Engineer: The target is a bacterial cysteine-rich CPCC domain-containing protein, or possibly one domain of it. The site spans short strands and nearby loops, and the binder is a nanobody, numbered sequentially along its chain.

Target: MQQAICPCCRFPTLEKRGNDDICKVCKWQDDGQDDPHADEVWGGPNFDYSLTEARKNFKTYRIMFRESDREN

Starting binder: QVQLVESGGGSVQAGGSLRLSCAASGVTLSNYNTGWFRQAPGKQREFVAAIRSTDGSTYYADSVKGRFTITRDNAKNTMYLQMDSLKPEDTAVYYCNARRLLRDGGLDYYWGQGTQVTVSS

Predicted starting complex, target first:
């Protein structure tokens, strides 16, 4: 199994980097963002999140999303 | 049975317009983050446009801003991509996508089958 590391949660959950696959653990949709660009907001499939914010949310909530973006 | 079915693709001259549709059954699209992605031959799939379900905000790739418009018709359970001022570099298979974080932490997500858009110079 050839899996790439999700840049948000660091688990090997992606088929390859930068192909808009969705990480099953943290739900990051991988547009290819990574260091050193982690602080940037790319405005793509991850909306107004930066990778840095997604990582912080994962540490706290075990998912990339703010509470305001989660369903009831 | 959940399905996302794209339609509206075809061939058009540069500068022309097309409107893609993504009709959903088995789910209510307004509960999902929804979007369009595209893949040209020999390239990776790339983001085109999306609607965030929680607030209805829209997001576009820089390459399509000002030319493409994503909308959703909740009564028809259908999402649209209006593509104006088309360029040869917009040639790709276009896919619609819907995803929703479930209460239990699971992810409910779907991809359509794709519809071909060809823009000739």
């Amino acid at each position: 199994m050839q899996q790439a590391i999700c840049p948000c949660c660091r688990f090997p959950t992606l088929e390859k980097r930068g192909n808009d696959d969705i990480c099953k653990v943290c739900k990051w949709q991988d547009d290819g963002q990574d260091d050193p660009h982690a602080d940037e907001v790319w405005g793509g499939p991850n909306f107004d999140y930066s990778l840095t914010e997604a990582r912080k949310n994962f540490k706290t909530y075990r998912i990339m999303f703010r509470e305001s973006d989660r369903e009831n | 049975q959940v399905q996302l079915v794209e339609s509206g693709g075809g061939s058009v001259q540069a500068g022309g317009s097309l409107r893609l549709s993504c009709a959903a059954s088995g789910v209510t699209l307004s509960n999902y983050n929804t979007g369009w992605f595209r893949q040209a031959p020999g390239k990776q799939r790339e983001f085109v446009a999306a609607i965030r379900s929680t607030d209805g905000s829209t997001y576009y790739a820089d390459s399509v801003k000002g030319r493409f418009t994503i909308t959703r018709d909740n009564a028809k359970n259908t999402m649209y991509l209006q593509m104006d001022s088309l360029k040869p570099e917009d040639t790709a298979v276009y896919y619609c996508n819907a995803r929703r974080l479930l209460r239990d932490g699971g992810l409910d997500y779907y991809w359509g089958q794709g519809t071909q858009v060809t823009v000739s110079s």

Analyst: Every structure and outcome here is predicted, and none comes from measurement. The binder's framework meets the target around Asn19 to Asp21 and Pro45. CDR1 and CDR2 gather around target Phe47, with CDR2 also reaching Asp48 and Asp69, while CDR3 covers target Ile22, Lys27 and Gln29.

Engineer: The starting binder is the incumbent, the best design so far, on which edits are made. Take asparagine in place of its Arg103, a CDR3 residue with no lasting target contact. Is that worse at binding?

Analyst: Yes, it is predicted to be worse. The design has no reliable pose, and the old contacts don't explain why.

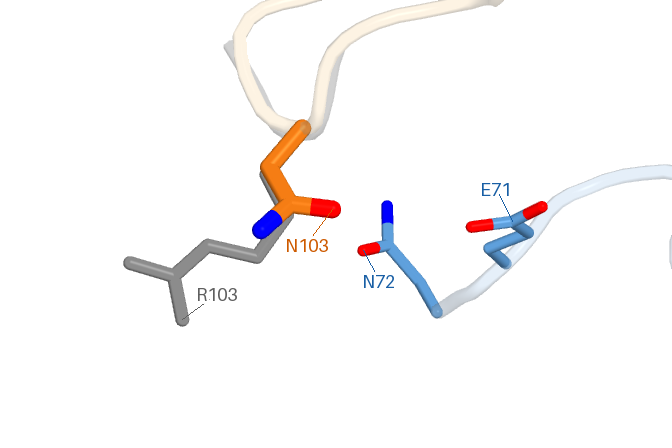
Asparagine in place of binder Arg103 near target Glu71 and Asn72, with the old side chain gray, the new one orange and target residues blue. The close-ups each come from a single predicted structure, whose polar contacts are dashed; the discussion ignores those that don't recur across predictions.

Engineer: Binder Thr54 in CDR2 touches and hydrogen-bonds to target Asp69, and binder Tyr109 in CDR3 rests on target Ile22. With serine in place of Thr54 and phenylalanine in place of Tyr109, would binding be weaker or stronger?

Analyst: Much weaker, the prediction says, with no dependable pose. One edit removes a methyl and the other a hydroxyl, and either loss could matter.

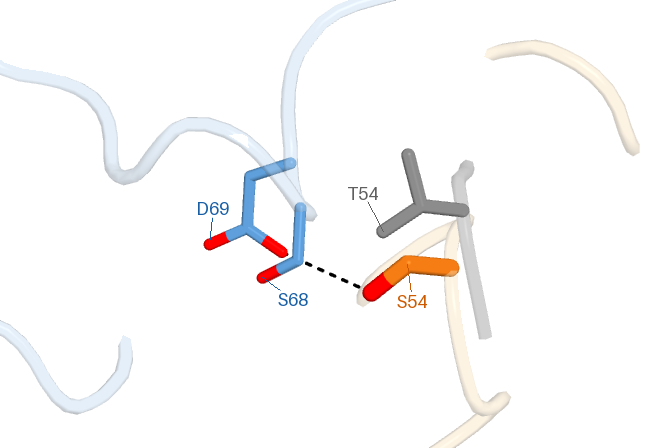
Serine in place of binder Thr54, beside target Ser68 and Asp69.

Engineer: Binder Arg52 in CDR2 lies against target Phe47 and forms salt bridges with Asp48 and Asp69, close to the like-charged Arg66. Binder Gly105 in CDR3 grazes target Lys27. Could lysine in place of Arg52, with isoleucine in place of Gly105, cost some grip?

Analyst: No, the predicted grip tightens, and this becomes the incumbent. Lys52 keeps arginine's contacts, while Ile105 makes no lasting ones. The contacts don't show which edit helps.

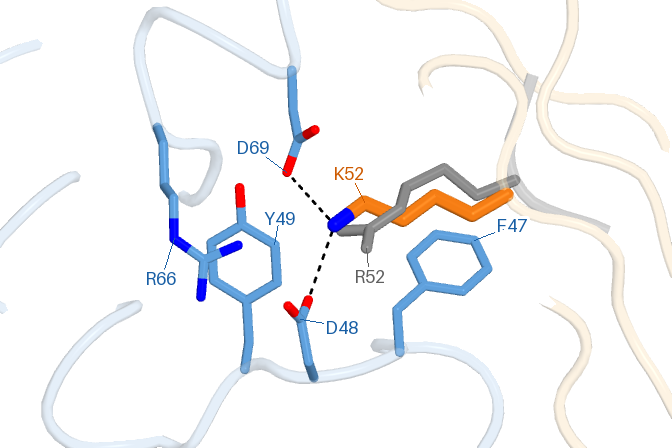
Lysine in place of binder Arg52, among target Phe47, Asp48, Arg66 and Asp69.

Engineer: How does binding shift, if at all, with leucine in place of binder Tyr109, which sits against target Ile22?

Analyst: It shifts downward in the prediction. Leucine still reaches Ile22, so perhaps the broad tyrosine ring covers that hydrophobic side chain better.

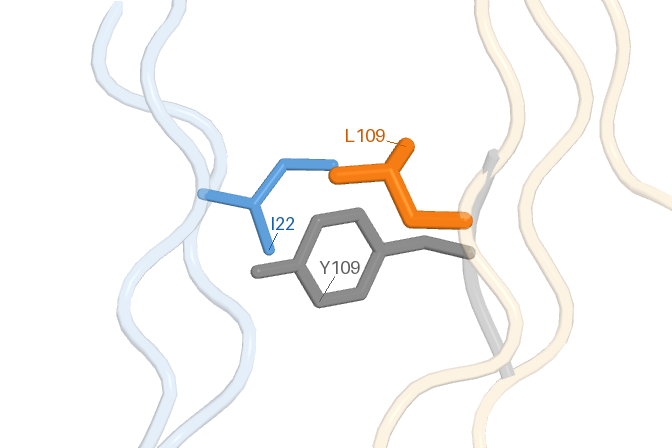
Leucine in place of binder Tyr109, beside target Ile22.

Engineer: Binder Arg99 in CDR3 lies against target Ile22 and Gln29, hydrogen-bonding to Gln29 and the backbones of Lys27 and Pro45. Take valine in place of Arg99, arginine in place of the salt-bridging Lys52, serine in place of Asp104 and glycine in place of Ile105, those two lacking stable contacts. Does that weaken the interaction?

Analyst: Yes, the computed interaction weakens sharply, and no credible pose emerges. Valine's side chain cannot make arginine's hydrogen bonds, a plausible cause, though the design also undoes the earlier winning pair.

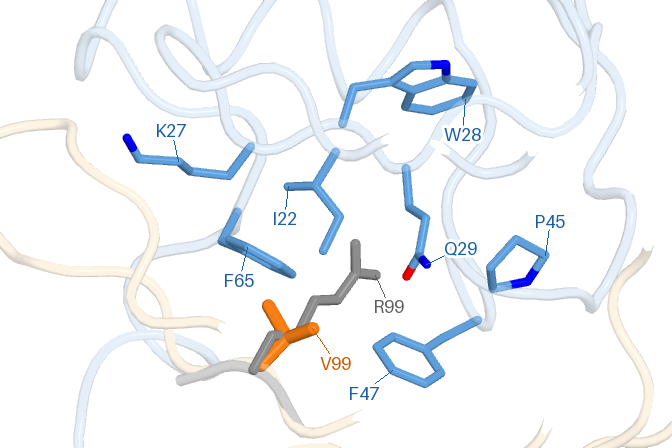
Valine in place of binder Arg99 near target Ile22, Lys27, Gln29 and Pro45, overlaid on the earlier pose.

Engineer: Binder Lys52 touches target Phe47 and pairs with Asp48 and Asp69. Briefly, how does tryptophan in place of Lys52 change binding?

Analyst: It severely erodes predicted binding and leaves the pose uncertain. A bulky neutral ring presumably cannot replace a positive charge between two aspartates.

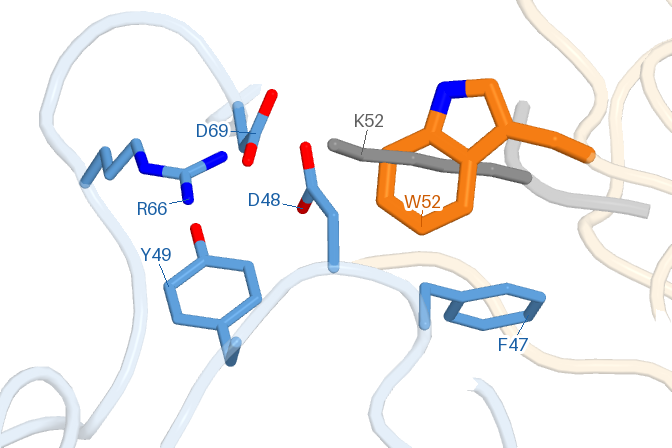
Tryptophan in place of binder Lys52, among target Phe47, Asp48 and Asp69.

Engineer: Is a design with just serine in place of binder Asp104, which has no persistent target contact, worse at binding than the incumbent?

Analyst: No, it is predicted to be better, and it takes over as incumbent. Ser104 makes no lasting contact either. Shedding a negative charge may suit this acidic target, but the contacts offer no explanation.

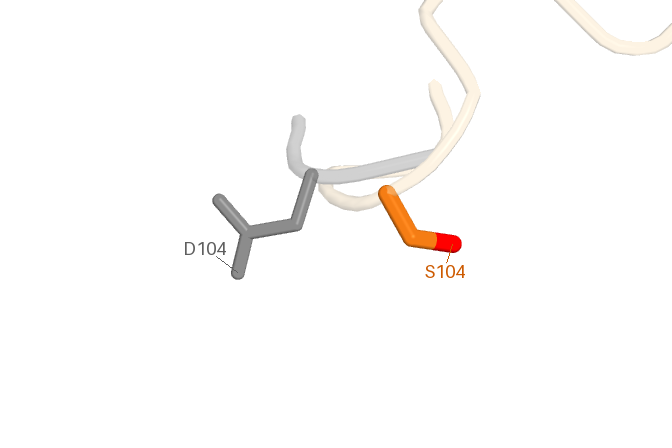
Serine in place of binder Asp104, with the old binder overlaid on the new pose and no target residue near enough to draw.

Engineer: Binder Thr54 hydrogen-bonds to target Asp69, and binder Arg103 now touches target Asn72. Would lysine in place of Thr54, with tyrosine in place of Arg103, bind weaker or stronger?

Analyst: Probably neither; the predictions are roughly equal, so the incumbent stays. Lys54 still touches Asp69 without the hydrogen bond, and Tyr103 loses contact. That bond appears dispensable, at least in this combination.

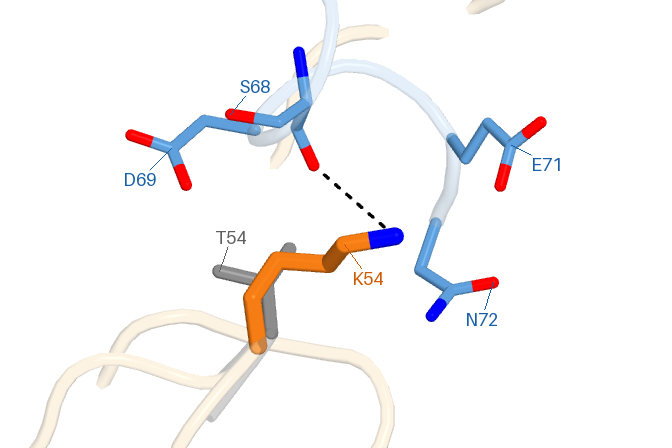
Lysine in place of binder Thr54, near target Ser68, Asp69, Glu71 and Asn72.

Engineer: In CDR3, Arg100 forms a salt bridge with target Glu71, Leu102 brushes target Asn72, Gly106 brushes target Lys27, and Leu107 rests on target Ile22 and Lys27. Could lysine in place of Arg100, isoleucine in place of Leu102, asparagine in place of Gly106 and glutamate in place of Leu107 loosen the grip?

Analyst: No, the modelled grip stays about as before, and the edits aren't kept. Lys100 and Glu107 lose contact, Ile102 skims target Lys27 and Ile63, and Asn106 skims Lys27. Binder Arg99 and Leu101 lose some contacts, but binder Ser104 and Asp108 gain target Lys27, and binder Arg103 reaches target Arg62. The loop seems to trade one set of contacts for another.

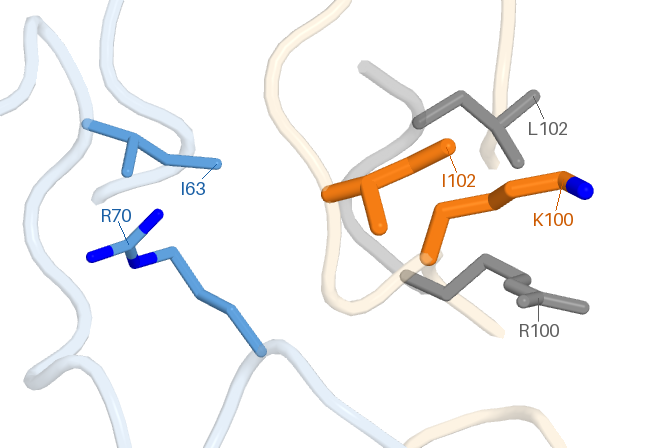
Isoleucine in place of binder Leu102 and lysine in place of Arg100 near target Ile63 and Arg70, with the old binder overlaid on the new pose.

Engineer: Binder Lys52 still bridges target Asp48 and Asp69 beside Phe47. How does binding shift with alanine in place of Lys52?

Analyst: Predicted binding drops steeply, with no trustworthy pose. A small neutral residue fails as the large one does, which points to the loss of the long, charged side chain.

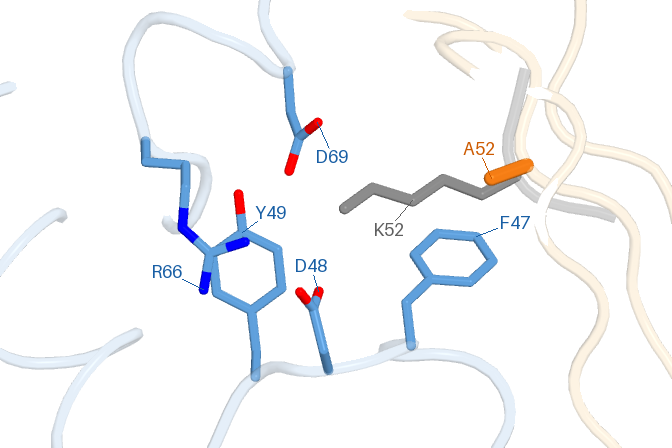
Alanine in place of binder Lys52 near target Phe47, Asp48 and Asp69, overlaid on the earlier pose.

Engineer: Binder Asn33 in CDR1 touches target Phe47, and binder Gly106 grazes target Lys27. Does phenylalanine in place of Asn33, with aspartate in place of Gly106, weaken the interaction?

Analyst: No, the predicted interaction is essentially unaffected, and the incumbent stands. Phe33 meets target Phe47 and Phe65, while Asp106 has no stable contact. Binder Arg99 loses target Ile22 and binder Arg100 its salt bridge to target Glu71, possibly offsetting the added aromatic packing.

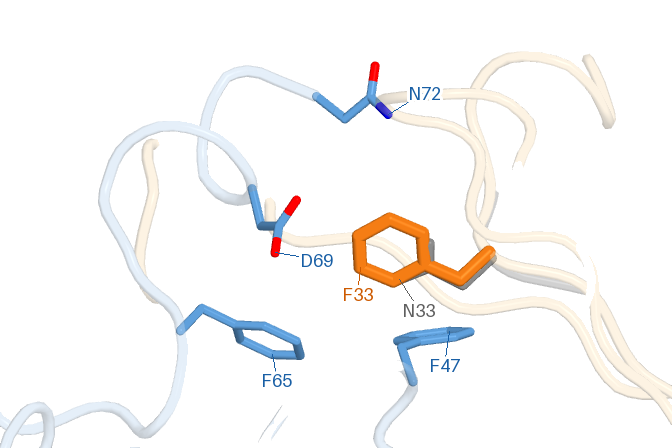
Phenylalanine in place of binder Asn33, near target Phe47 and Phe65.

Engineer: Binder Asn31 in CDR1 just brushes target Glu71, and binder Tyr59 in CDR2 lies across target Gly43, Phe47 and Asp48. How do aspartate in place of Asn31 and leucine in place of Tyr59 change binding?

Analyst: They greatly erode computed binding, and the pose is unreliable. Losing the flat ring could hurt, as could adding an acid near Glu71; this design can't separate them.

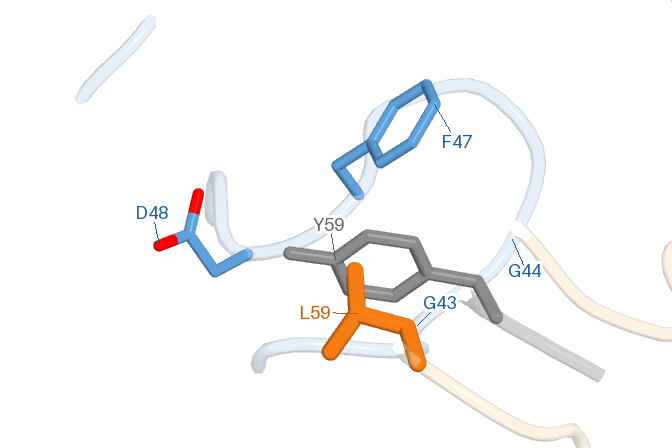
Leucine in place of binder Tyr59, beside target Gly43, Gly44, Phe47 and Asp48.

Engineer: Binder Leu101 in CDR3 nestles against target Lys27, Ile63, Phe65 and Arg70, while binder Leu102 skims target Asn72. Is valine in place of Leu101, with phenylalanine in place of Leu102, worse at binding?

Analyst: No, it is predicted to be better, giving a new incumbent. Val101 keeps Lys27, Ile63 and Phe65 and adds a backbone-to-backbone hydrogen bond with target Glu71. Phe102 lightly touches target Ile63, Glu71 and Asn72. The pair may let the loop lie closer to the target's tail.

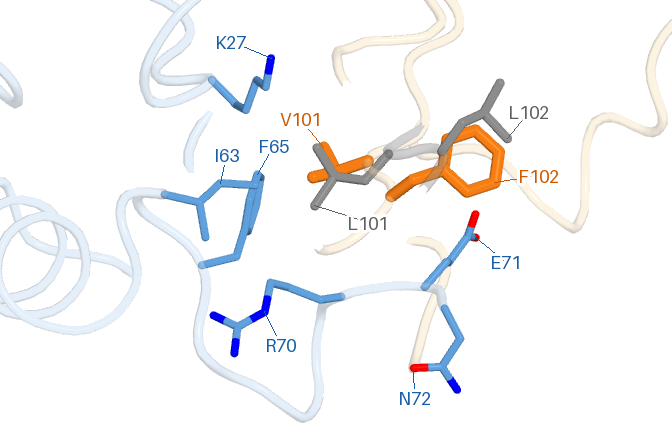
Valine in place of binder Leu101 and phenylalanine in place of Leu102, near target Lys27, Ile63, Phe65 and Glu71.

Engineer: Binder Arg103 now forms a salt bridge with target Glu67, lies against the like-charged Arg70 and bonds backbone to backbone with Glu71. Binder Asn31 grazes Glu71, and Ser57 and Thr58 in CDR2 lack lasting contacts. Take tyrosine in place of Asn31, asparagine in place of Ser57, isoleucine in place of Thr58 and asparagine in place of Arg103. Weaker or stronger?

Analyst: Stronger, most likely, by the prediction, so all four carry forward. Asn103 keeps only the backbone bond, the other three make no stable contact, and binder Ile105 gains a backbone hydrogen bond to target Lys27. Less repulsion from Arg70 may help, but no edit is isolated. Asn103 alone does worse in the starting binder, so context may matter.

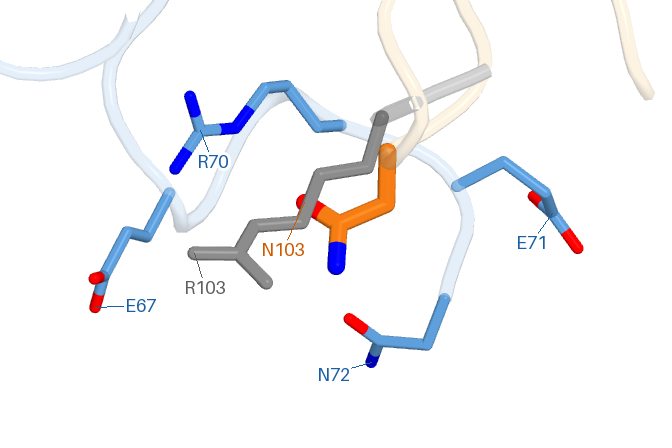
Asparagine in place of binder Arg103, near target Glu67, Arg70 and Glu71.

Engineer: Could asparagine in place of binder Tyr109, still resting on target Ile22, cost some grip?

Analyst: Yes, the modelled grip loosens. Asparagine keeps the contact, as leucine does, suggesting again that a smaller side chain covers Ile22 less well.

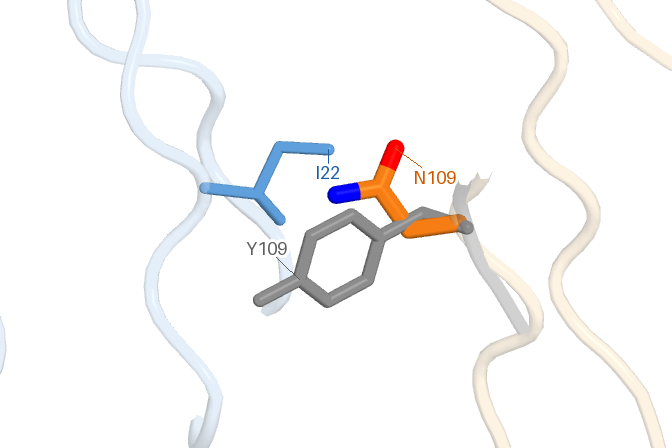
Asparagine in place of binder Tyr109, beside target Ile22.

Engineer: Binder Lys52 pairs with target Asp48 and Asp69, and binder Asn103 has its backbone bond to target Glu71. How does binding shift with tyrosine in place of Lys52 and histidine in place of Asn103?

Analyst: Far downward, as predicted, without a convincing pose. Histidine's share is unknown, but the result fits the other neutral replacements for Lys52.

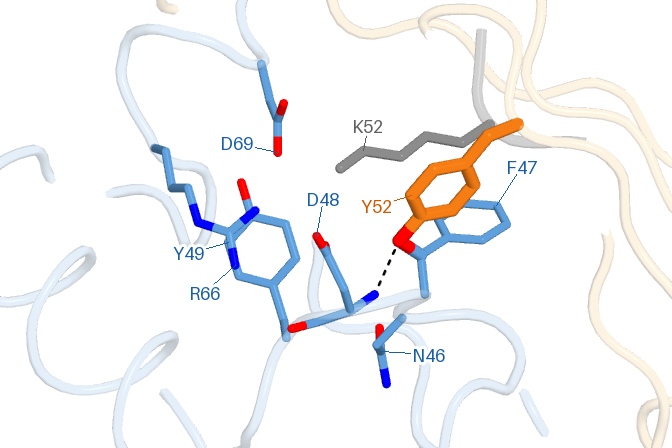
Tyrosine in place of binder Lys52, among target Phe47, Asp48 and Asp69.

Engineer: Binder Arg99 hydrogen-bonds to target Lys27, Gln29 and Pro45, and binder Asn103 to target Glu71. Does glutamine in place of Arg99, with aspartate in place of Asn103, weaken the interaction?

Analyst: Yes, the predicted interaction weakens. Gln99 only grazes target Gln29 and Phe65. Asp103 keeps the backbone bond and adds a salt bridge to target Arg70, but binder Ile105 loses its bond to Lys27, and binder Asp55 nears target Asp48. The lost hydrogen bonds probably outweigh the new charge pair.

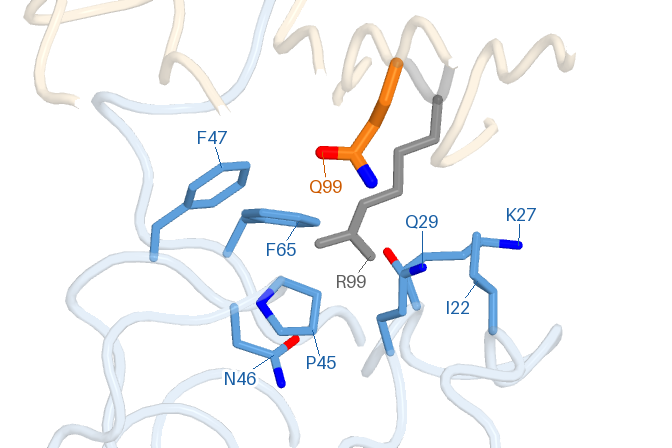
Glutamine in place of binder Arg99, near target Lys27, Gln29, Pro45 and Phe65.

Engineer: Binder Asn33 touches target Phe47, binder Asn97 in CDR3 skims target Ile22 and Gln29, Arg99 has its hydrogen-bond network, and Ile105 bonds through its backbone to target Lys27. What do leucine in place of Asn33, histidine in place of Asn97, aspartate in place of Arg99 and histidine in place of Ile105 do to binding?

Analyst: They badly erode predicted binding, leaving no reliable pose. Aspartate is short and cannot donate hydrogen bonds to backbone carbonyls, making it a suspect, though any of the edits could contribute.

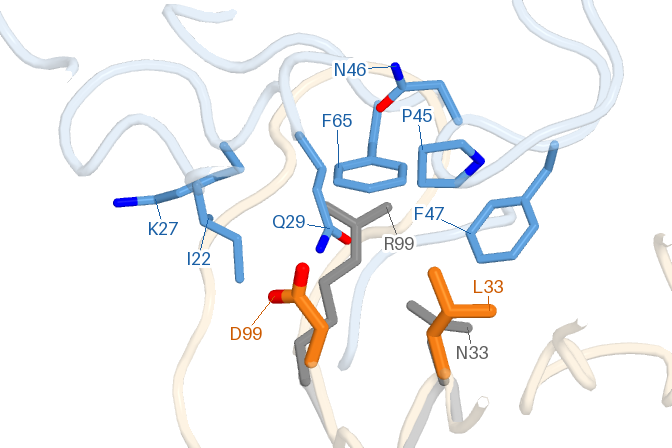
Aspartate in place of binder Arg99 and leucine in place of Asn33 near target Gln29, Pro45 and Phe47, overlaid on the earlier pose.

Engineer: Is tyrosine alone in place of binder Arg99, with its bonds to target Lys27, Gln29 and Pro45, worse at binding?

Analyst: Yes, it is predicted to be worse. Tyr99 lies against target Ile22 and Phe65 but makes none of those hydrogen bonds, so packing apparently cannot replace them.

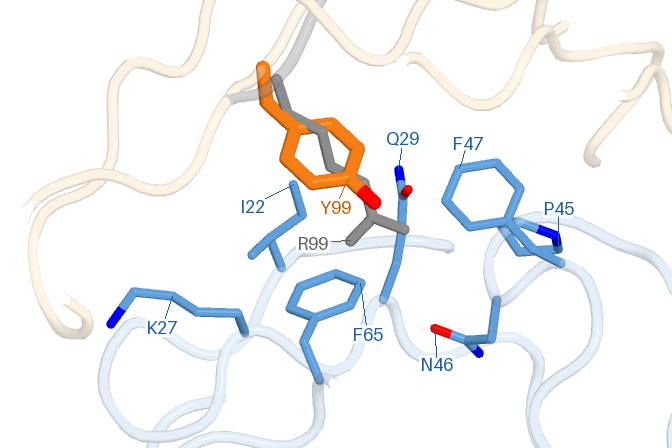
Tyrosine in place of binder Arg99, near target Ile22, Gln29, Pro45 and Phe65.

Engineer: Which design is best overall?

Analyst: The incumbent carrying Tyr31, Lys52, Asn57, Ile58, Val101, Phe102, Asn103, Ser104 and Ile105. It is predicted to bind far better than the start, with a confidently modelled interface.

Final binder: QVQLVESGGGSVQAGGSLRLSCAASGVTLSYYNTGWFRQAPGKQREFVAAIKSTDGNIYYADSVKGRFTITRDNAKNTMYLQMDSLKPEDTAVYYCNARRVFNSIGLDYYWGQGTQVTVSS

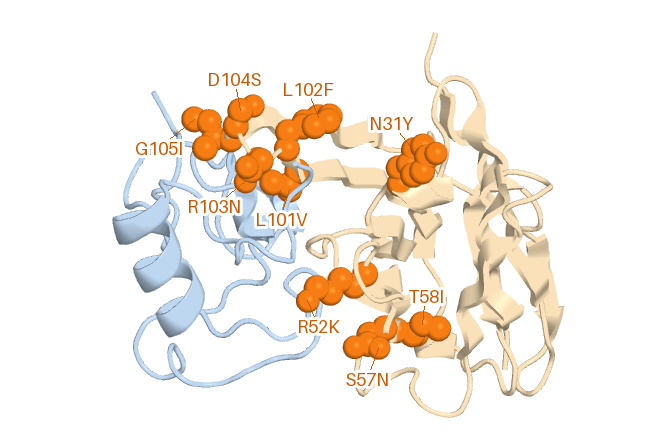
The final complex, with the target pale blue, the binder pale orange and side chains that differ from the start as orange spheres.

Engineer: What does this target want from a binder?

Analyst: The predictions favor a long, positive side chain at binder position 52, between target Asp48 and Asp69, and arginine at 99, bonding to target Gln29 and the backbones of Lys27 and Pro45. They favor tyrosine at 109 over target Ile22 and, less certainly, at 59 against target Phe47. The best CDR3 puts hydrophobic Val101 against target Ile63 and Phe65, with backbone bonds to target Glu71 and Lys27.

The binder's framework residues Phe37, Gln44, Arg45 and Phe47 also carry the modelled interface, including a salt bridge from Arg45 to target Asp21, though no design edits them. Binder positions 33, 54, 100 and 107 tolerate change in some combinations. The predictions argue against neutral residues at 52, against replacing Arg99, and against smaller side chains at 109.